Student: What is the target?

Tutor: It is a putative pre-16S rRNA nuclease from Candidatus Magasanikbacteria, or possibly one domain of it. The site spans strand, loop and helix residues, mixing nonpolar side chains with charged ones.

Student: Here is the target sequence: MYPILGIDYGTARIGCAIADAATHIPLPHATIQVKTKEDAFARIVRMVSDERIATVVVGLPLGQEGKETPMSAKAHAFGEELKQKINANVVFEDERYTSRMGKEASNPKEQRTKGNADQRAAMFIVERFIGRL

And here is the starting design, a 63-residue minibinder: MLSREEAIEKLERLKKRVTNGARFLYNEMKKSSSDRNKDSLDETAKGVVGHAQEILKVIKALQ

Structure prediction before any mutation:
């Protein structure tokens, strides 16, 4: 099932983290700035090939009581379409209980220059998936 | 046993993992200590060290 690519899906940015067999530890990998849906898909498909990904884990930002939200619906649709474009397994991970996801400071300059929040979210998505064994 | 070409490709992927992890650590350390996410720092540091160790194993296997 390794390498595992974690996806923190968003309409403006997509956070990526990868855990591989070398350590089983998710590492921050990239933040994709979403220009168009087609460009974002192409970049993810290329990443899956280049990094030899076996499993993609897409986070679902579900609402109260596990109800779907507009963003979780978009994340789910993204993952379902991705299944059609890659050979790797695509699975979903409930993000409601990833309280270890620290938000980056709300300072917009820090967010622009560091980019860590999206990648951190993707790391914790993978970590939670691995931990549920 | 990896071929030489396969070993080089693996090294390139491991290098990318270390580089990306190190960049994340650097950017997080630029924050004040109260703004840092300590769990992600610890996890990323462990992963960077582990990947560096794997790089060394692959290089040794090529010798």
């Amino acid at each position: 099932m390794y390498p595992i690519l974690g996806i923190d899906y968003g309409t403006a940015r997509i956070g990526c983290a990868i855990a591989d067999a070398a350590t089983h530890i998710p590492l921050p990998h990239a933040t994709i700035q979403v220009k168009t849906k087609e460009d974002a898909f192409a970049r993810i498909v290329r990443m899956v090939s280049d990094e030899r990904i076996a499993t993609v884990v897409v986070g679902l930002p579900l609402g109260q009581e596990g109800k779907e939200t507009p963003m979780s619906a978009k994340a789910h649709a993204f993952g379902e379409e991705l299944k059609q474009k890659i050979n790797a397994n695509v699975v979903f991970e409930d993000e409601r209980y990833t309280s270890r996801m620290g938000k980056e400071a709300s300072n917009p300059k820090e967010q622009r220059t560091k980019g860590n929040a999206d990648q951190r979210a993707a790391m914790f998505i993978v970590e939670r998936f691995i931990g549920r064994l | 046993m990896l071929s030489r070409e396969e070993a080089i490709e693996k090294l390139e992927r491991l290098k990318k993992r270390v580089t990306n992890g190190a960049r994340f650590l650097y950017n997080e350390m630029k924050k004040s200590s109260s703004d840092r996410n300590k769990d992600s720092l610890d996890e990323t540091a462990k992963g960077v060290v582990g990947h560096a160790q794997e790089i060394l194993k692959v290089i040794k296997a090529l010798q």

How should I read the outcomes?

Tutor: Every structure and outcome reflects a computed picture of the interface, with no laboratory measurement behind it. Each mutation is made on the best design so far and compared with it.

Student: The first trial changes Phe24 to Thr, in the binder's first helix. What happens?

Tutor: Predicted affinity falls sharply. Phe24 rests against the target's Pro28, Asn116 and Arg120, and with Thr the binder cannot be placed reliably. A small side chain probably cannot cover that surface.

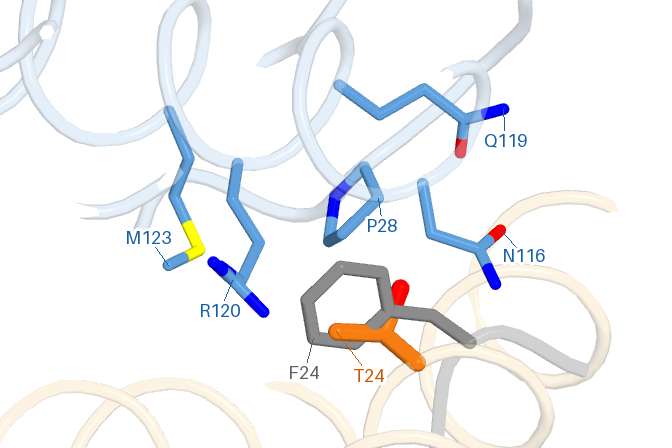
Phe24 to Thr, with the old side chain gray, the new one orange, and target residues including Pro28, Asn116 and Arg120 blue. Throughout, dashed lines are the polar contacts of just the one model drawn; only those that persist from model to model count as bonds in the text.

Student: What about Asn20 to Pro, in the same helix?

Tutor: That is a large predicted loss. Asn20 hydrogen bonds to the backbone and side chain of target His29, while the variant has no dependable pose. Proline cannot donate hydrogen bonds and may also distort the helix.

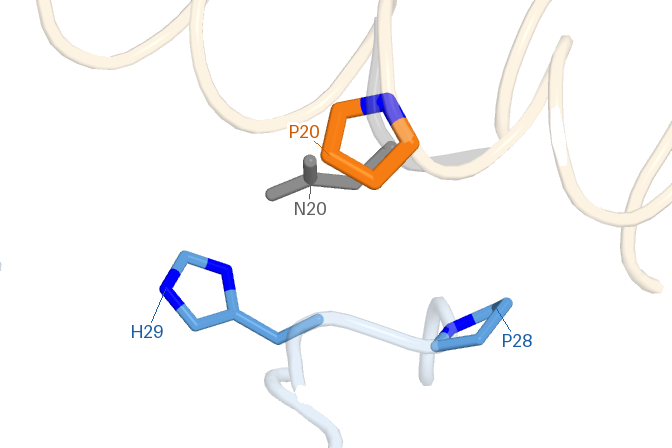
Asn20 to Pro, overlaid on the earlier pose beside target Pro28 and His29.

Student: And Gly47 to Asn, in the second helix?

Tutor: It ranks far lower. Gly47 grazes the target's Thr23, Ile25 and Leu27, and Asn leaves the binder's placement uncertain. There may be no room for a side chain here.

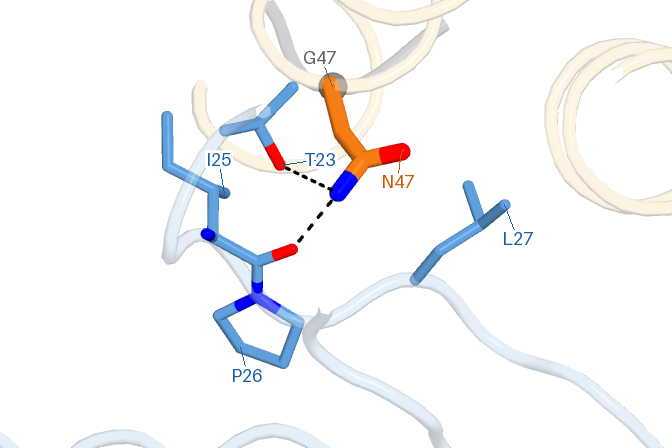
Gly47 to Asn near target Thr23, Ile25, Pro26 and Leu27.

Student: How does Arg13 to Gln fare, in the first helix?

Tutor: The calculation strongly disfavors it. Arg13 lies near target Arg52, so removing a positive charge might seem helpful, yet no convincing complex emerges. The contacts do not explain this.

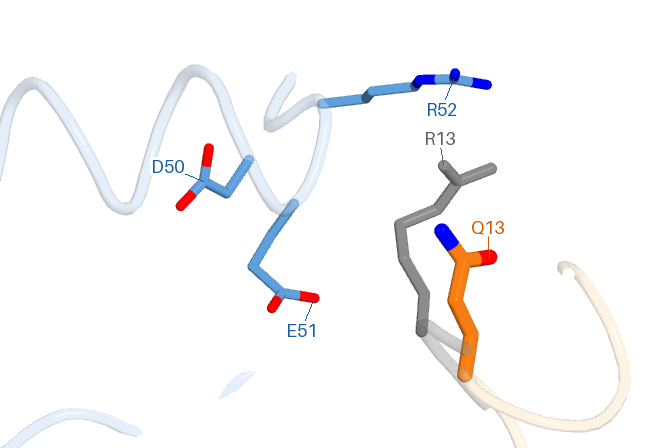
Arg13 to Gln near target Asp50, Glu51 and Arg52.

Student: What does Lys16 to Tyr do, one turn along?

Tutor: Computed binding goes down steeply. Lys16 lies against target His29 and forms a salt bridge with Glu51. Tyr gives no trustworthy pose, plausibly because a neutral ring cannot replace that charge pairing.

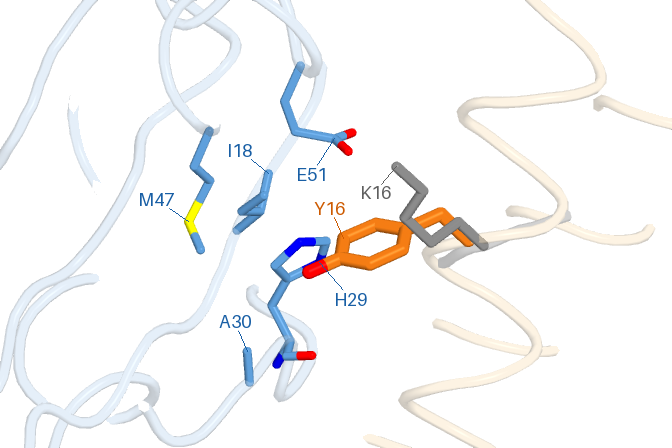
Lys16 to Tyr, overlaid on the earlier pose near target Ile18, His29 and Glu51.

Student: And Arg13 to Ile?

Tutor: This ranks far lower too, so the starting design stays. As with Gln, the like charge beside target Arg52 is gone, but the pose becomes unreliable. Neither neutral replacement stands in for Arg.

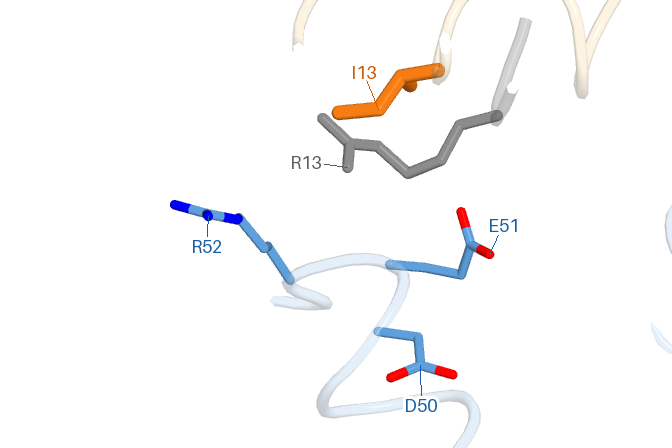
Arg13 to Ile beside target Asp50, Glu51 and Arg52.

Student: What about Lys16 to Arg?

Tutor: It brings a large predicted gain and becomes the best design so far. Arg keeps the salt bridge to target Glu51, gives up contact with His29 and adds a hydrogen bond to the backbone of Asp50. Its longer reach and broad guanidinium group probably let it engage both partners.

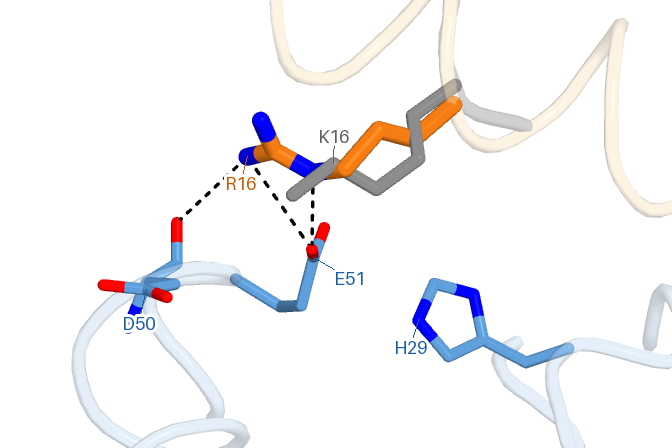
Lys16 to Arg with target His29, Asp50 and Glu51.

Student: In the second helix, what comes of Glu43 to Thr?

Tutor: Predicted affinity rises, and Thr43 is carried forward. Glu43 touches the target's Ile25, Pro26 and Met123 but puts a negative charge near Glu127. Thr keeps the Pro26 and Met123 contacts without that charge. Relief of repulsion may outweigh the losses elsewhere: binder Thr44 leaves target Leu27, and binder His51 loses its hydrogen bond and packing with target Asp20.

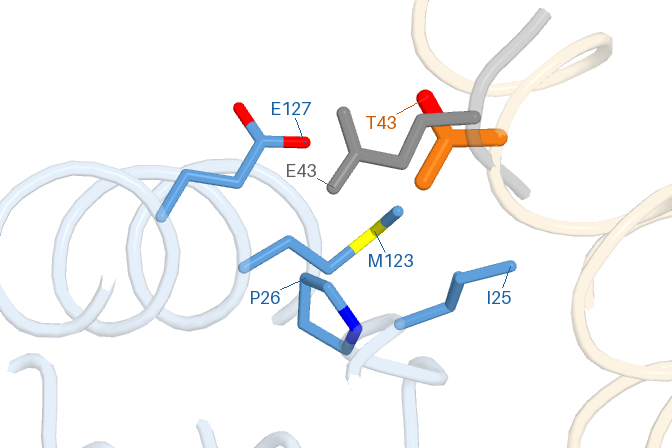
Glu43 to Thr among target Ile25, Pro26, Met123 and Glu127.

Student: How about Asn20 to Arg?

Tutor: The ranking is essentially unchanged, so Asn stays. Arg makes the same kinds of contact with target His29, suggesting that hydrogen bonding matters more here than length or charge.

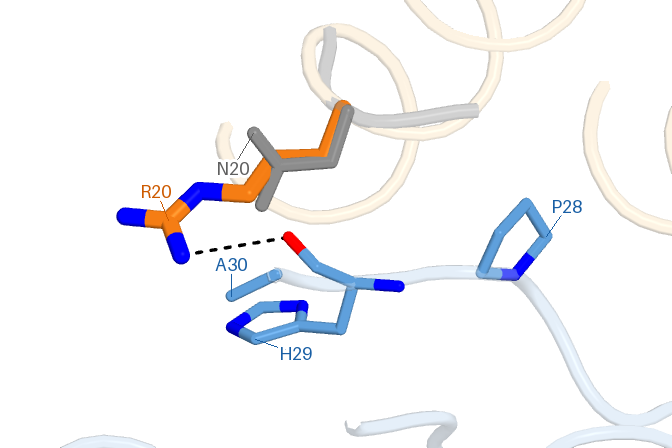
Asn20 to Arg beside target Pro28, His29 and Ala30.

Student: And Phe24 to Lys?

Tutor: Computed binding drops a long way. In the best design so far, the ring meets the target's Pro28, Asn116 and Gln119, whereas Lys yields no reliable arrangement. Like Thr, it lacks the flat face this patch seems to prefer.

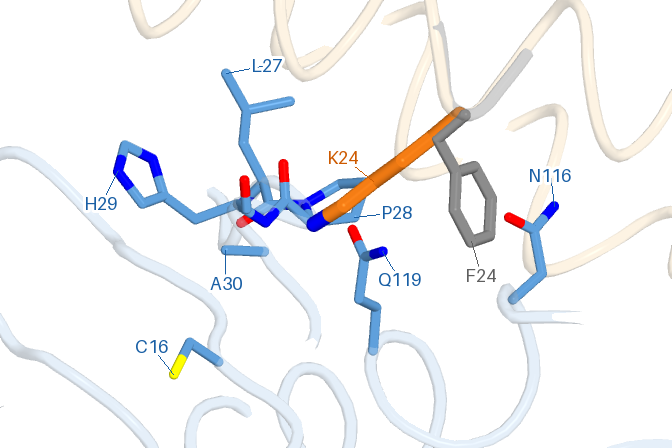
Phe24 to Lys, overlaid on the earlier pose near target Pro28, Asn116 and Gln119.

Student: What happens with Asn37 to Tyr, in the binder's loop?

Tutor: It is strongly disfavored by the calculation. Asn37 leans on target Arg120, while Tyr finds no consistent partner and the binder sits differently. With the whole pose changed, a local cause is hard to assign.

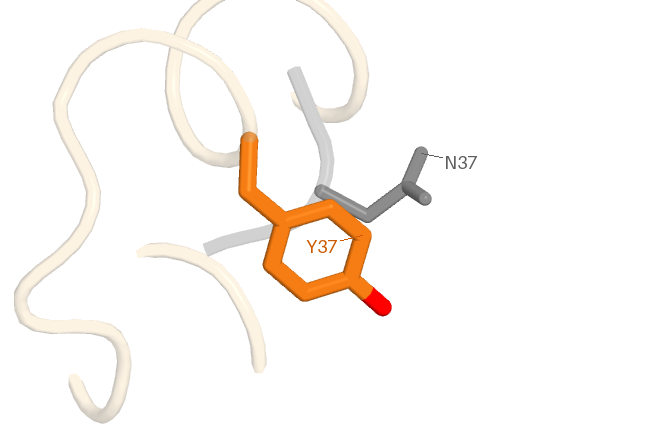
Asn37 to Tyr, with the old binder overlaid on the new pose.

Student: What does Arg13 to Lys give?

Tutor: A large predicted loss, despite keeping the charge. Arg13 now packs against the target's Glu51 and Arg52, but Lys only brushes Asp20 and Glu51. Binder Arg16 and Arg17 also lose their hydrogen bonds to the target backbone, and new contacts from binder Phe24, Thr43 and Thr44 do not compensate. Taken with Gln and Ile, this suggests that arginine's particular shape matters.

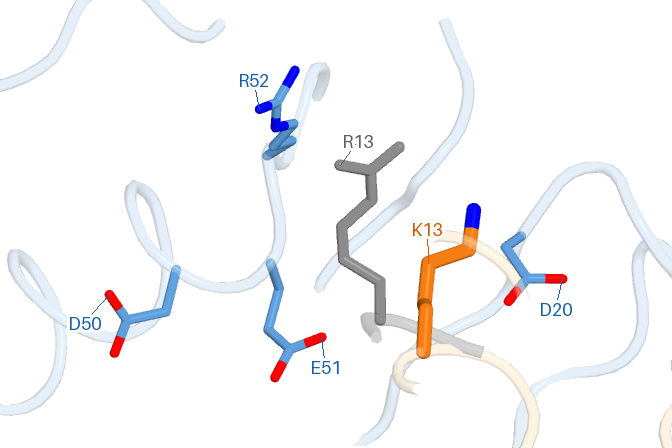
Arg13 to Lys near target Asp20, Asp50, Glu51 and Arg52.

Student: And Arg17 to Asn, also in the first helix?

Tutor: Predicted affinity falls. Arg17 touches target Ile18, forms salt bridges with Asp20 and Glu51, and hydrogen bonds to the Glu51 backbone. Asn hardly reaches the target. The lost charge pairing probably outweighs the contacts that binder Thr43 and His51 pick up.

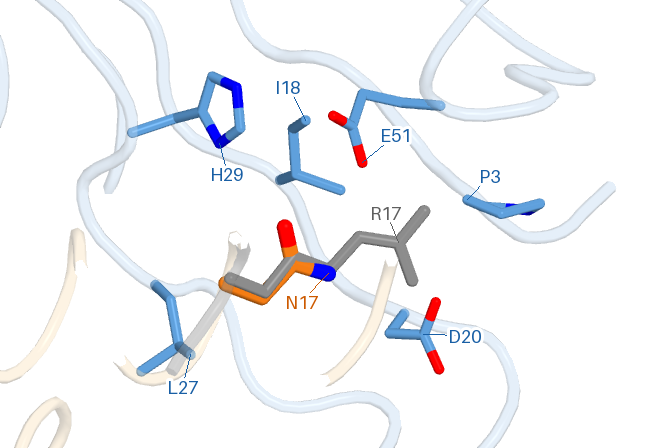
Arg17 to Asn near target Ile18, Asp20, His29 and Glu51.

Student: What about changing Arg16 to Lys, now that Thr43 is present?

Tutor: The reversal ranks lower, so Arg16 stays. Lys keeps the salt bridge to target Glu51 and regains His29, but loses the Asp50 backbone bond. That supports the idea that this bond contributes to arginine's advantage.

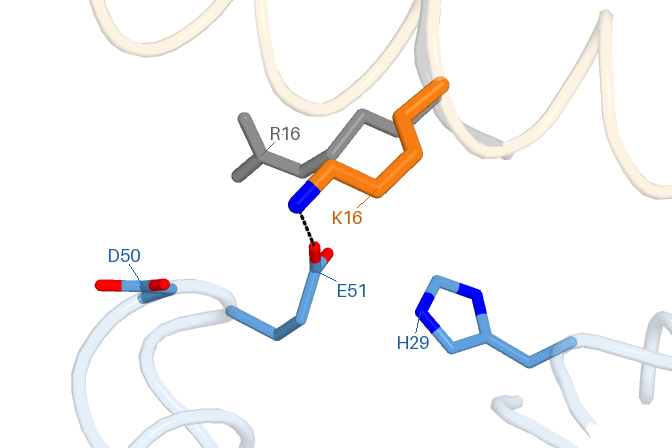
Arg16 to Lys with target His29, Asp50 and Glu51.

Student: How does Phe24 to Tyr compare?

Tutor: Computed binding holds about level, and Phe is retained. Tyr preserves the contacts with the target's Pro28, Asn116 and Gln119 and adds a hydrogen bond to Arg120, with no evident benefit. The shared aromatic ring appears to be what counts.

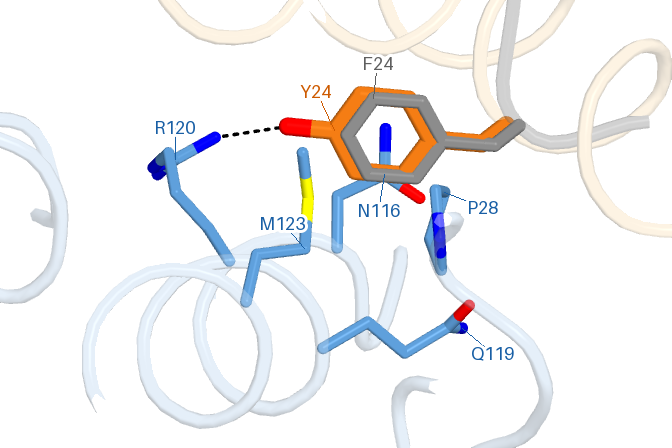
Phe24 to Tyr beside target Pro28, Asn116, Gln119 and Arg120.

Student: And His51 to Ile, in the second helix?

Tutor: The calculation favors it, and Ile51 joins the best design so far. His51 contacts target Leu27, whereas Ile settles against Asp20 and Thr23. Binder Thr44 regains target Leu27, and binder Arg17 adds packing with target Asp20 while losing its Glu51 backbone bond. A branched nonpolar side chain may fit this loop more snugly.

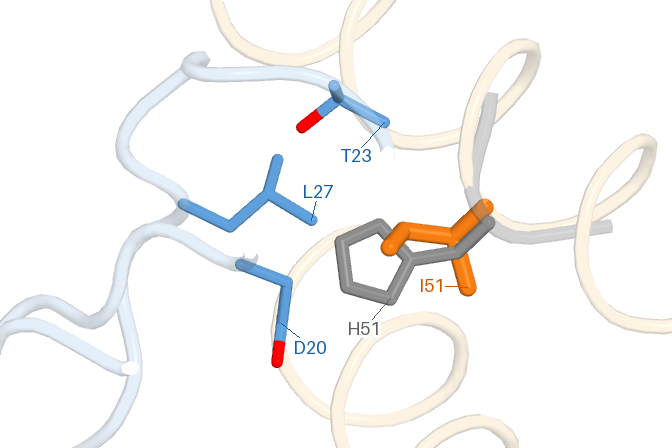
His51 to Ile near target Asp20, Thr23 and Leu27.

Student: Back in the binder's loop, what does Asn37 to Asp do?

Tutor: Predicted affinity falls steeply. Asp might be expected to pair with target Arg120, which Asn touches, but it holds no stable target contact and the pose changes. Since Asp is about the size of Asn, bulk alone cannot explain both this and the Tyr result.

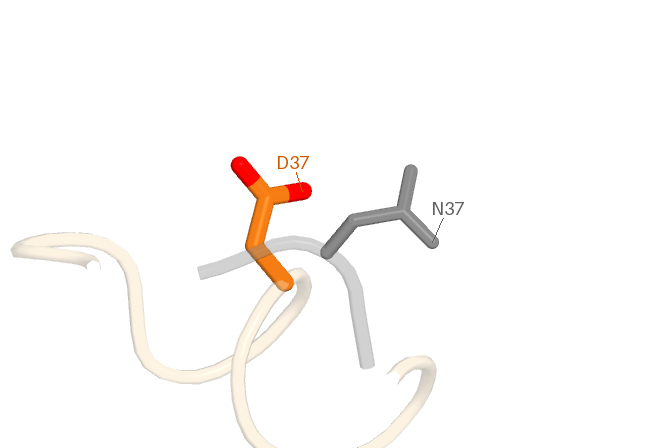
Asn37 to Asp, with the old binder overlaid on the new pose.

Student: What about Lys46 to Met, in the second helix?

Tutor: It ranks far lower. Lys46 only skims target Ile25, yet with Met the binder has no credible placement. So slight a contact does not account for the loss.

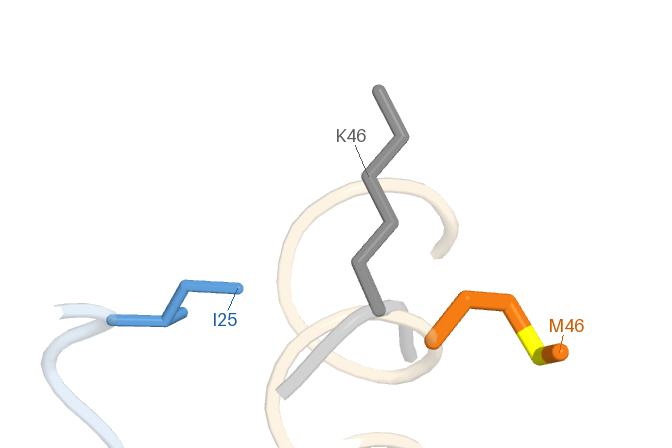
Lys46 to Met, overlaid on the earlier pose beside target Ile25.

Student: Which design comes out best overall?

Tutor: The one carrying Lys16 to Arg, Glu43 to Thr and His51 to Ile. It ranks far above the start, and its interface is predicted with confidence.

Its sequence is: MLSREEAIEKLERLKRRVTNGARFLYNEMKKSSSDRNKDSLDTTAKGVVGIAQEILKVIKALQ

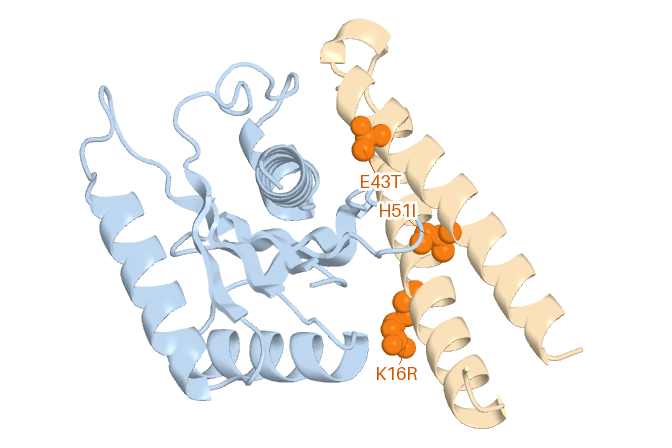
The final complex, with the target pale blue, the binder pale orange and side chains that differ from the start as orange spheres.

Student: So what does this target want from a binder?

Tutor: On the binder's first helix, the predictions favor arginines at 13, 16 and 17, facing the region around the target's Asp20, Asp50 and Glu51. Even lysine falls short at 13 and 16. They also favor a hydrogen bonding side chain at 20, Asn or Arg, for target His29, and an aromatic ring at 24, Phe or Tyr, against target Pro28 and Asn116.

On the second helix, they prefer neutral Thr to Glu at 43, near target Glu127, and Ile to His at 51, against target Asp20 and Thr23. They argue against proline at 20, neutral replacements for the three arginines and losing the ring at 24. They also favor leaving the binder's Asn37, Lys46 and Gly47 alone: their contacts look modest, but every replacement tried there brings a large predicted loss.